# Designing a minibinder for MoaE

The surface covered by the binder spans strands, loops and helices of MoaE, a molybdenum cofactor biosynthesis protein from a Thermoplasmatota archaeon. It mixes aromatic and aliphatic side chains with charged residues and exposed backbone.

Target sequence: MDDESEERVIVTEDDFKIDDLKEKVISEKDGAVSVFNGLVRNKNKGQKIKKLELQRYEGMTEDELEKVRDEAVNNFKVNDVLLLHRYGELDIGDNIVGIVVTASHREPAFEACRYCIDRIKEKVPLWKKETPEGGEARWLGEEKEEG

Starting binder, 94 residues: QNFFDNKKEGKELFDIVFDKLKAYVEEQKRKGKKLSDKEIAAAARRIAREEFEKTLSPEQLADVYSPENEEKLHKFVMHIVSQYLQVVEGNDIY

A model of the two together, with the target as the first chain:
């Protein structure tokens, strides 16, 4: 029963609602909540994008995301941190990542939230495939050969 | 003792290869060469091999490069490449 309410690092294919995540972590001692919600954009590096797919590196992605949460909790004066990252096939406008930071005061809430997304980007392995409008899907870092 | 099942060792090598890839690409840039994504991936594969040779036992090395681990090795390397392209070249998810 309480195990789901205690989950703070979530890697999933399933969609989520940011308000549901907020409800899991907000408590009476909180004076501030800071949220980052990453969304699939319709453009990347000047090219219109139709679809995004993310592949996790099973085990490592989860462990690195957990380390980011631990760093945030330990290095900032915050009350709680929840991190959710999706993988799998995502459409334009879909949620990618949800970060919720609760704190007694606003400054550490902002700082930890920013820290979380910056560290996720820097440390958490996720391999992306983009499908441009009118073109072929391509995993980042691969070049397709004709034939 | 499979390398791909050891989360701590795996991440340690991941980070070393990432840092060396970054240093390599920066050096090529100073020499006036802009590497394609394919060239970056080839460099990552070469650097990963060098680091495995320095750190793994002969038995571990043979296992990492065995046919049954071809896909796992490919994914390991390409996650490093994807991370590099996001962090250094701004090809982000977000």
């Amino acid at each position: 029963m309480d195990d789901e309410s205690e989950e703070r690092v979530i890697v999933t294919e399933d969609d989520f609602k940011i308000d549901d995540l907020k409800e899991k972590v907000i408590s009476e001692k909180d004076g501030a909540v800071s949220v980052f919600n990453g969304l699939v954009r319709n453009k990347n590096k000047g090219q219109k994008i139709k679809k995004l797919e993310l592949q996790r590196y099973e085990g490592m992605t989860e462990d690195e995301l957990e380390k980011v949460r631990d760093e945030a909790v330990n290095n900032f004066k915050v009350n709680d941190v929840l991190l959710l990252h999706r993988y799998g096939e995502l459409d334009i406008g879909d949620n990618i990542v949800g970060i919720v930071v609760t704190a007694s005061h606003r400054e550490p809430a902002f700082e930890a939230c920013r820290y979380c997304i910056d560290r996720i980007k820097e440390k958490v392995p996720l391999w992306k495939k983009e499908t441009p409008e009118g073109g072929e899907a391509r995993w980042l870092g691969e070049e397709k050969e004709e034939g | 003792q499979n390398f791909f099942d050891n989360k701590k060792e795996g991440k340690e090598l991941f980070d070393i290869v990432f840092d060396k890839l970054k240093a390599y690409v920066e050096e090529q840039k100073r020499k006036g060469k802009k590497l394609s994504d394919k060239e970056i991936a080839a460099a990552a594969r070469r650097i990963a091999r060098e680091e495995f040779e320095k750190t793994l036992s002969p038995e571990q090395l043979a296992d990492v490069y065995s046919p049954e681990n071809e896909e796992k090795l490919h994914k390991f390397v390409m996650h490093i490449v994807s991370q590099y392209l996001q962090v250094v070249e701004g090809n982000d998810i977000y």

All structures and binding effects here are computed, and only experiments could confirm them. Each step modifies the best design so far and is compared with it. Substitutions come in pairs, so their individual effects remain uncertain.

## Helix 4 and the binder's tail

Is it true that S82N with Q83L strengthens binding? Yes, predicted binding improves. In helix 4, Ser82 hydrogen-bonds to the backbone of target Leu126, while the longer Asn82 also reaches that of Lys128, plausibly securing the helix along this strand. Leu83 gives up glutamine's bonds to the backbone of target Lys121 and Glu122 but still touches Lys123. Both substitutions are carried forward.

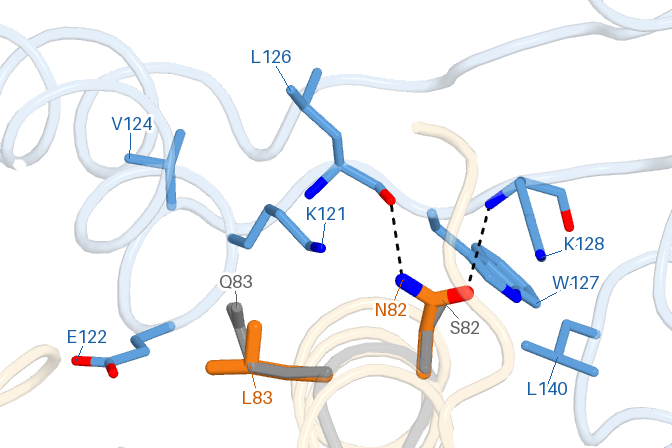
S82N and Q83L near target Lys121, Leu126 and Lys128, with old side chains gray, new ones orange and target residues blue. Dashes in these pictures mark polar contacts in a single prediction; the text counts only contacts that most of the models share.

How does predicted affinity change with E70M and E89Q? It falls sharply. Binder position 70 has no steady target contact either way. Gln89 loses the backbone hydrogen bond that Glu89 makes to target Lys45, and removing a negative charge near that lysine may contribute.

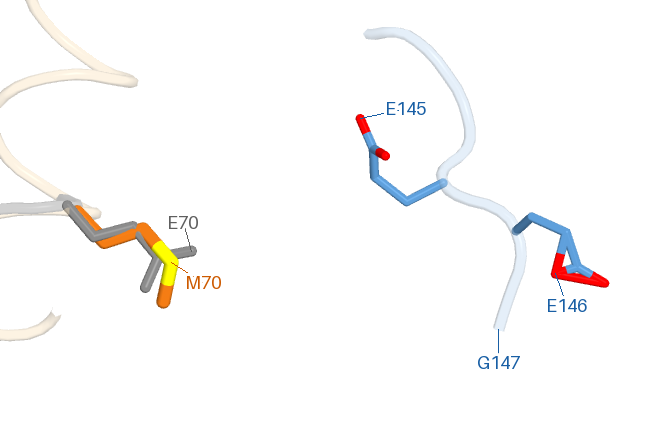
E70M with target Glu145, Glu146 and Gly147.

What is the consequence of D37E with Y94K? Predicted binding is greatly reduced, and the binder cannot be placed reliably. Asp37, in helix 2, only grazes the target. The terminal Tyr94 nestles among target Phe36, Ile96, Val97 and Ile117 and hydrogen-bonds to His85, in a largely nonpolar pocket that probably suits lysine poorly.

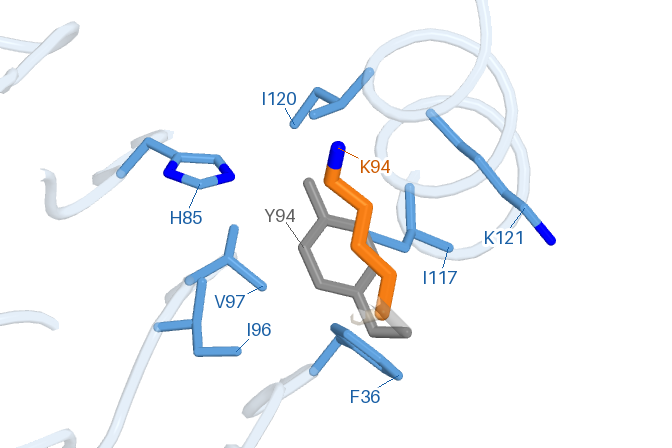
Y94K with target Phe36, His85, Val97 and Ile117.

## Around target Tyr57

How would you characterise F14W with F76L? The predicted effect is very unfavourable, leaving no dependable binding arrangement. Binder Phe14, in helix 1, rests on target Met60, and Phe76, in helix 4, on Tyr57. Tryptophan may crowd the first site, while leucine removes an aromatic partner from the second.

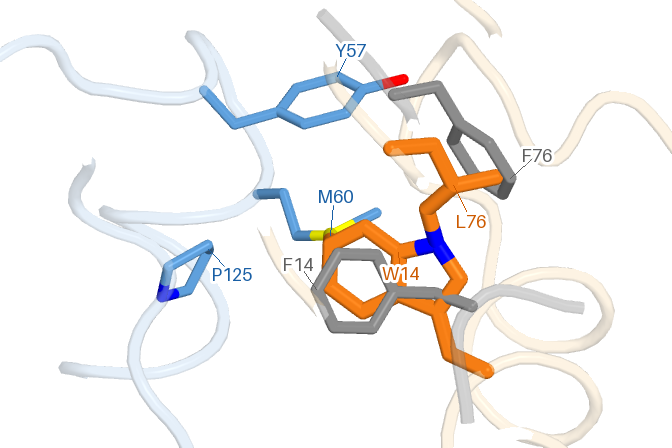
F14W and F76L with target Tyr57, Met60 and Pro125.

What do F76R and L83T do to affinity? They lower it steeply in the prediction, and the binder's position again becomes uncertain. Arginine puts a charge where Phe76 meets target Tyr57, and threonine shortens the side chain touching target Lys123. Either could weaken nonpolar packing.

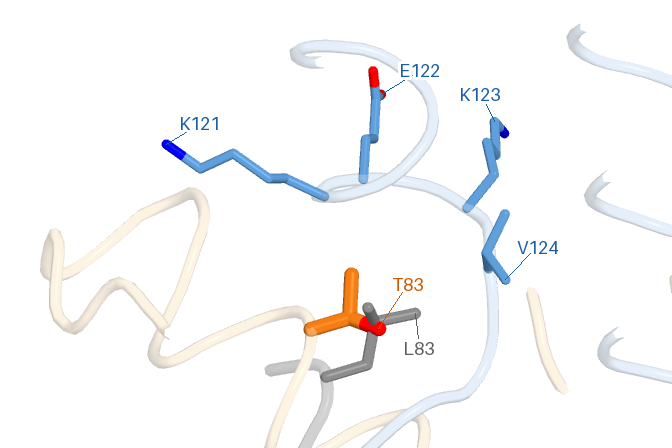
L83T with target Lys121, Glu122, Lys123 and Val124.

## Along target Trp127, Leu140 and the tail pocket

What happens when the binder carries M78L and Y94M? Binding is expected to deteriorate badly. Leu78 keeps methionine's contacts with target Trp127 and Glu142 but misses Gly141. Met94 still occupies the nonpolar pocket, without tyrosine's ring or its bond to target His85, suggesting that hydrophobicity alone may not suffice.

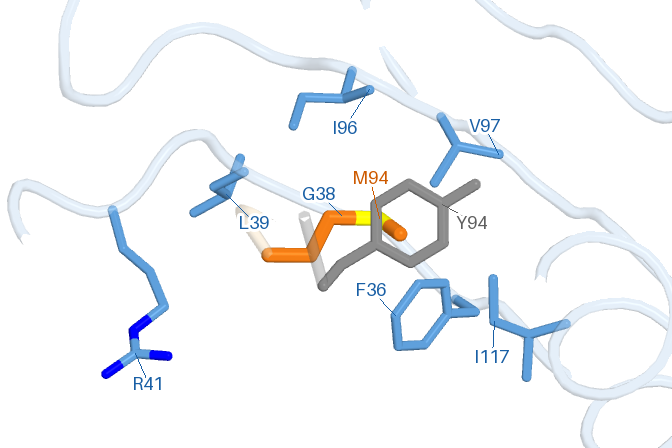
Y94M with target Phe36, Ile96, Val97 and Ile117.

Is it true that L85D with Q86N strengthens binding? No, predicted binding gets weaker. Asn86 preserves glutamine's bond to the backbone of target Lys121. Asp85, however, abandons leucine's packing against target Leu140 and only brushes Lys45 and Lys128, apparently gaining little from their opposite charge.

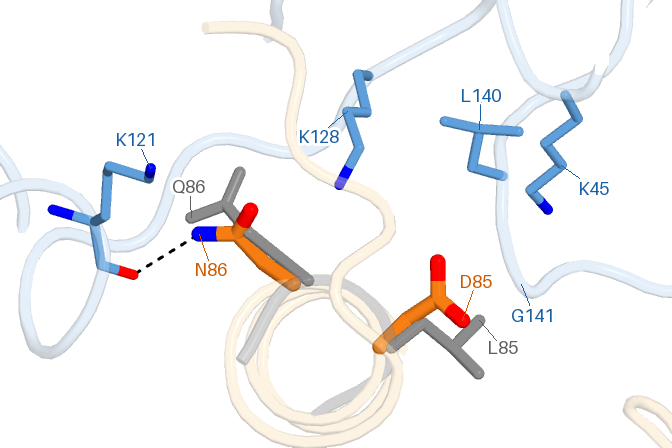
L85D and Q86N with target Lys45, Lys121, Lys128 and Leu140.

How does predicted affinity respond to M78I and L85S? It drops a long way. Ile78 touches target Trp127 but lacks methionine's reach to Gly141 and Glu142, and the small Ser85 loses target Leu140. Helix 4 seems to need its hold on this target loop.

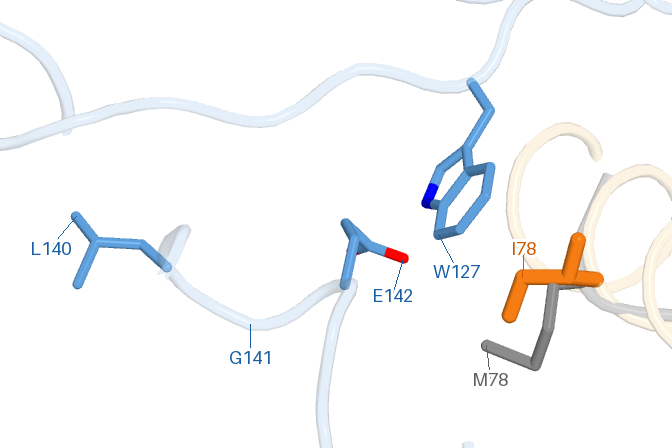
M78I with target Trp127, Leu140, Gly141 and Glu142.

## The centre of helix 4 and the helix 1 flank

What follows from K38N with H79Y? Predicted binding is much reduced. Asn38, in helix 2, adds a hydrogen bond to target Glu143 but removes a complementary charge. His79 sits amid target Tyr57, Pro125 and Trp127 and bonds to Gln55. Tyr79 keeps that packing but bonds to the Arg56 backbone instead, and binder Asn82 loses its bond to target Leu126. The larger ring may disturb the helix's seating.

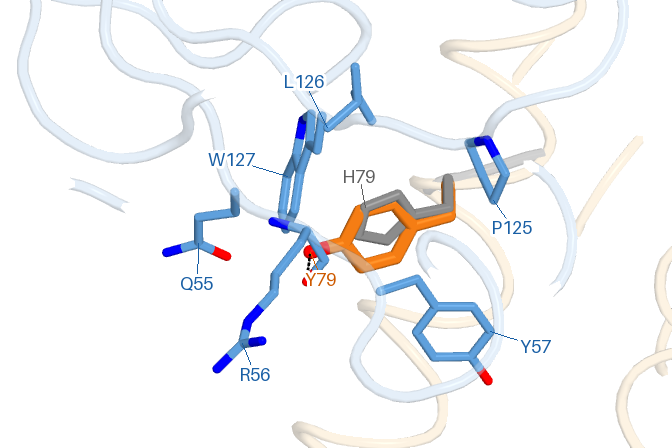
H79Y with target Gln55, Arg56, Tyr57 and Trp127.

What is the effect of F14A with H79Y? It is predicted to be strongly unfavourable. Ala14 no longer reaches target Met60. This time Tyr79 lies against Met60, Pro125 and Trp127, losing histidine's contacts with Gln55 and Tyr57. Helix 1 also loses its salt bridges, suggesting a wider shift.

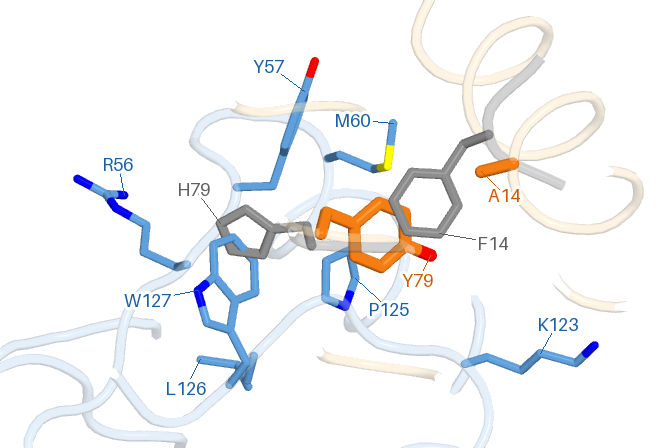
F14A and H79Y with target Tyr57, Met60, Pro125 and Trp127.

What do F76D and E89Y do to affinity? They lower computed affinity drastically, and no reliable complex emerges. Aspartate offers a small charged group where Phe76 packs against target Tyr57, probably a poor exchange. Tyr89 also removes the acidic side chain near target Lys45.

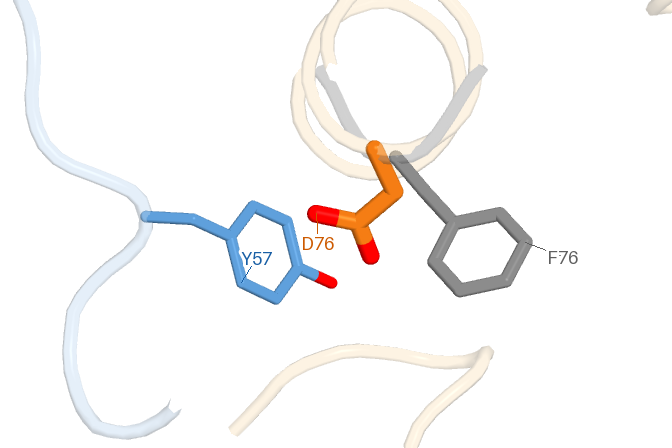
F76D, overlaid on the earlier design's pose, with target Tyr57.

What happens with K7Y and K11Y? Modelled binding deteriorates greatly. These helix 1 lysines form salt bridges with target Asp63 and Glu64, respectively. Tyr7 merely grazes target Glu58, while Tyr11 bonds to the backbone of Gly59 and Met60. The new contacts apparently cannot replace charge pairing with this acidic patch.

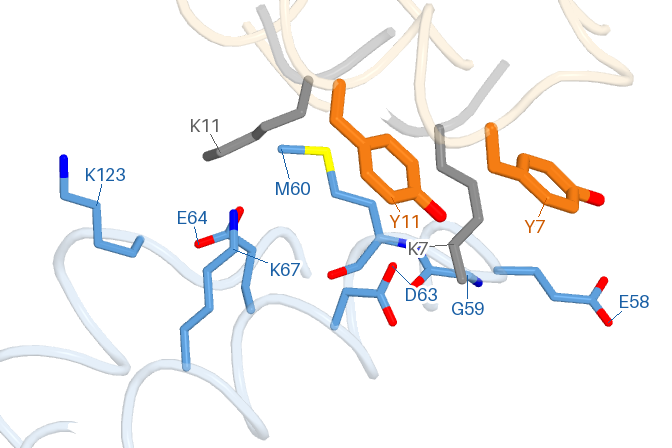
K7Y and K11Y with target Gly59, Met60, Asp63 and Glu64.

## Across helix 1, helix 4 and the tail

Is it true that G10T with N91Y strengthens binding? Yes, the prediction improves. Gly10 hardly meets the target, whereas Thr10 packs against target Tyr57. In the tail, Tyr91 gives up asparagine's side-chain bonds to target Asn44 and Lys128 but retains the backbone bond to Lys128 and the packing on Lys45 and Leu140. Added nonpolar surface at either position could explain the gain. Both substitutions are carried forward.

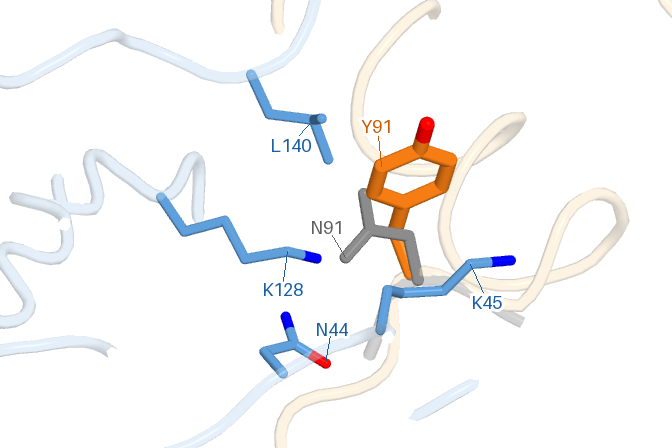
N91Y with target Asn44, Lys45, Lys128 and Leu140.

How does predicted affinity change with F4W and M78V? It falls. Binder residue 4 only skims target Tyr57 with either ring. Val78 keeps target Trp127 but loses Gly141 and Glu142, again suggesting that methionine's length matters. Binder Thr10 and Phe76 also slip off Tyr57.

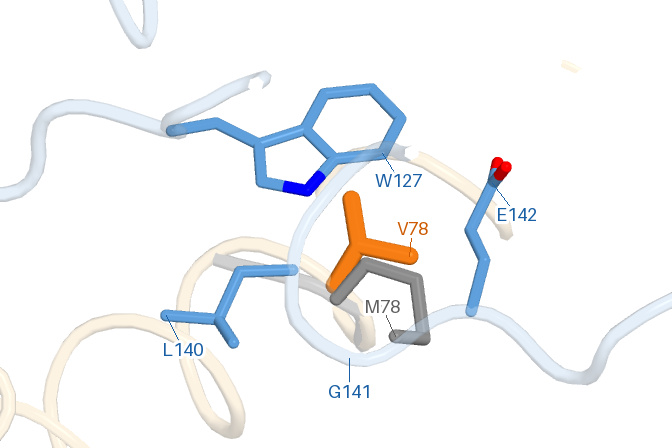
M78V with target Trp127, Gly141 and Glu142.

What is the consequence of K75Y with H79L? Predicted binding is far lower. Lys75 simply touches target Gln55, whereas Tyr75 hydrogen-bonds to it and spreads over Arg56, Tyr57 and Trp127. Leu79 keeps much of histidine's packing but cannot bond to Gln55, and binder Phe76 leaves Tyr57. Extra contacts may not compensate for disrupting this cluster.

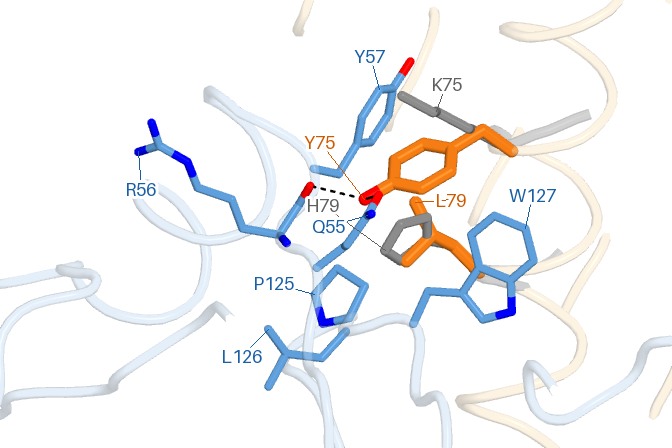
K75Y and H79L with target Gln55, Arg56, Tyr57 and Trp127.

How would you characterise V87E with Y94I? Binding is predicted to suffer heavily. Replacing Val87 with glutamate puts a negative charge beside target Glu122, inviting repulsion. Ile94 keeps target Val97 and Ile117 but loses tyrosine's contacts with His85, Ile120 and Lys121, probably underfilling the pocket.

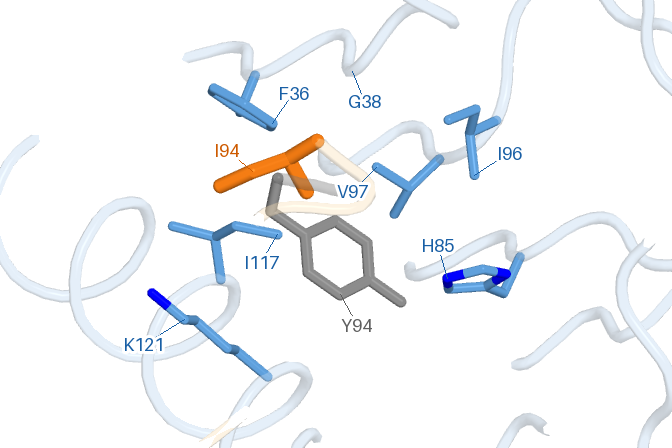
Y94I with target His85, Val97, Ile117 and Lys121.

What do K11V and Q86K do to affinity? They lower it substantially in the model. Val11 still touches target Met60 but forfeits the salt bridge to Glu64. Lys86 bonds to the backbone of target Val124, replacing glutamine's bond to Lys121, and brings positive charge to an already lysine-rich region. Both changes plausibly worsen the charge match.

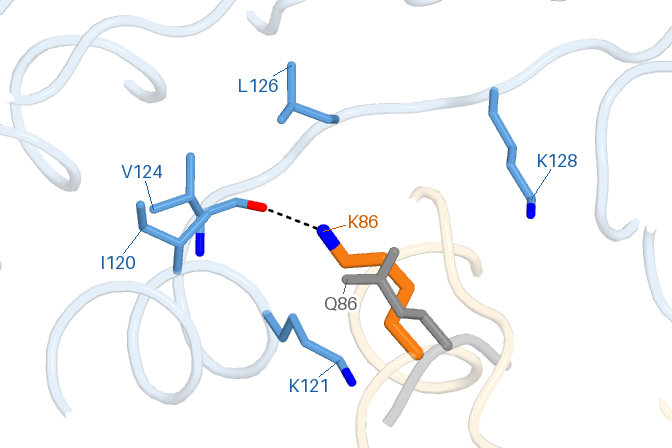
Q86K with target Lys121, Val124 and Lys128.

## What this surface wants

The best design overall carries G10T, S82N, Q83L and N91Y. Its modelled interface is confident, and its predicted binding is far better than that of the starting binder.

Final sequence: QNFFDNKKETKELFDIVFDKLKAYVEEQKRKGKKLSDKEIAAAARRIAREEFEKTLSPEQLADVYSPENEEKLHKFVMHIVNLYLQVVEGYDIY

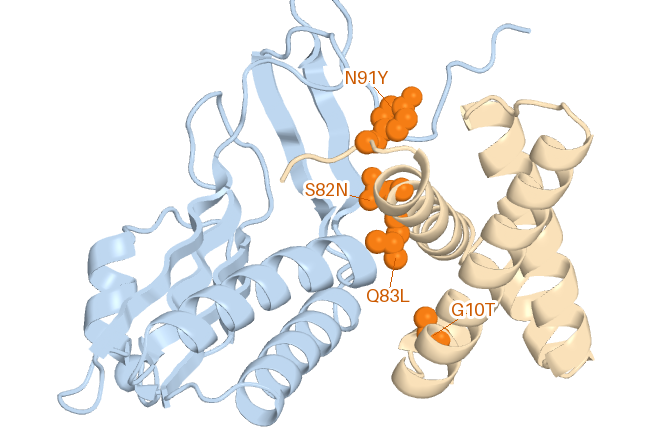
The final complex, with the target pale blue, the binder pale orange and side chains that differ from the start as orange spheres.

Within the limits of paired substitutions, the predictions favor a helix 4 that combines packing with well-placed hydrogen bonds. Binder Phe76 supplies a ring for target Tyr57, and His79 a compact polar ring between Gln55 and Trp127. The long Met78 and nonpolar Leu85 hold the target loop from Leu140 to Glu142, while Asn82 and Gln86 bond to exposed target backbone. Leu83 accompanies Asn82 but has no steady contact in the final complex.

On the flanks, they favor binder Lys7 and Lys11 opposite target Asp63 and Glu64, Thr10 against Tyr57, and Phe14 against Met60. In the tail, Tyr91 covers target Lys45 and Leu140, Asp92 pairs with Lys121, Ile93 packs on nonpolar strand residues, and Tyr94 fills the pocket while bonding to His85.

The predictions argue against replacing binder Phe76, His79 or Tyr94, shortening Met78, making position 85 small and polar, removing the helix 1 salt bridges, or placing an acid beside target Glu122.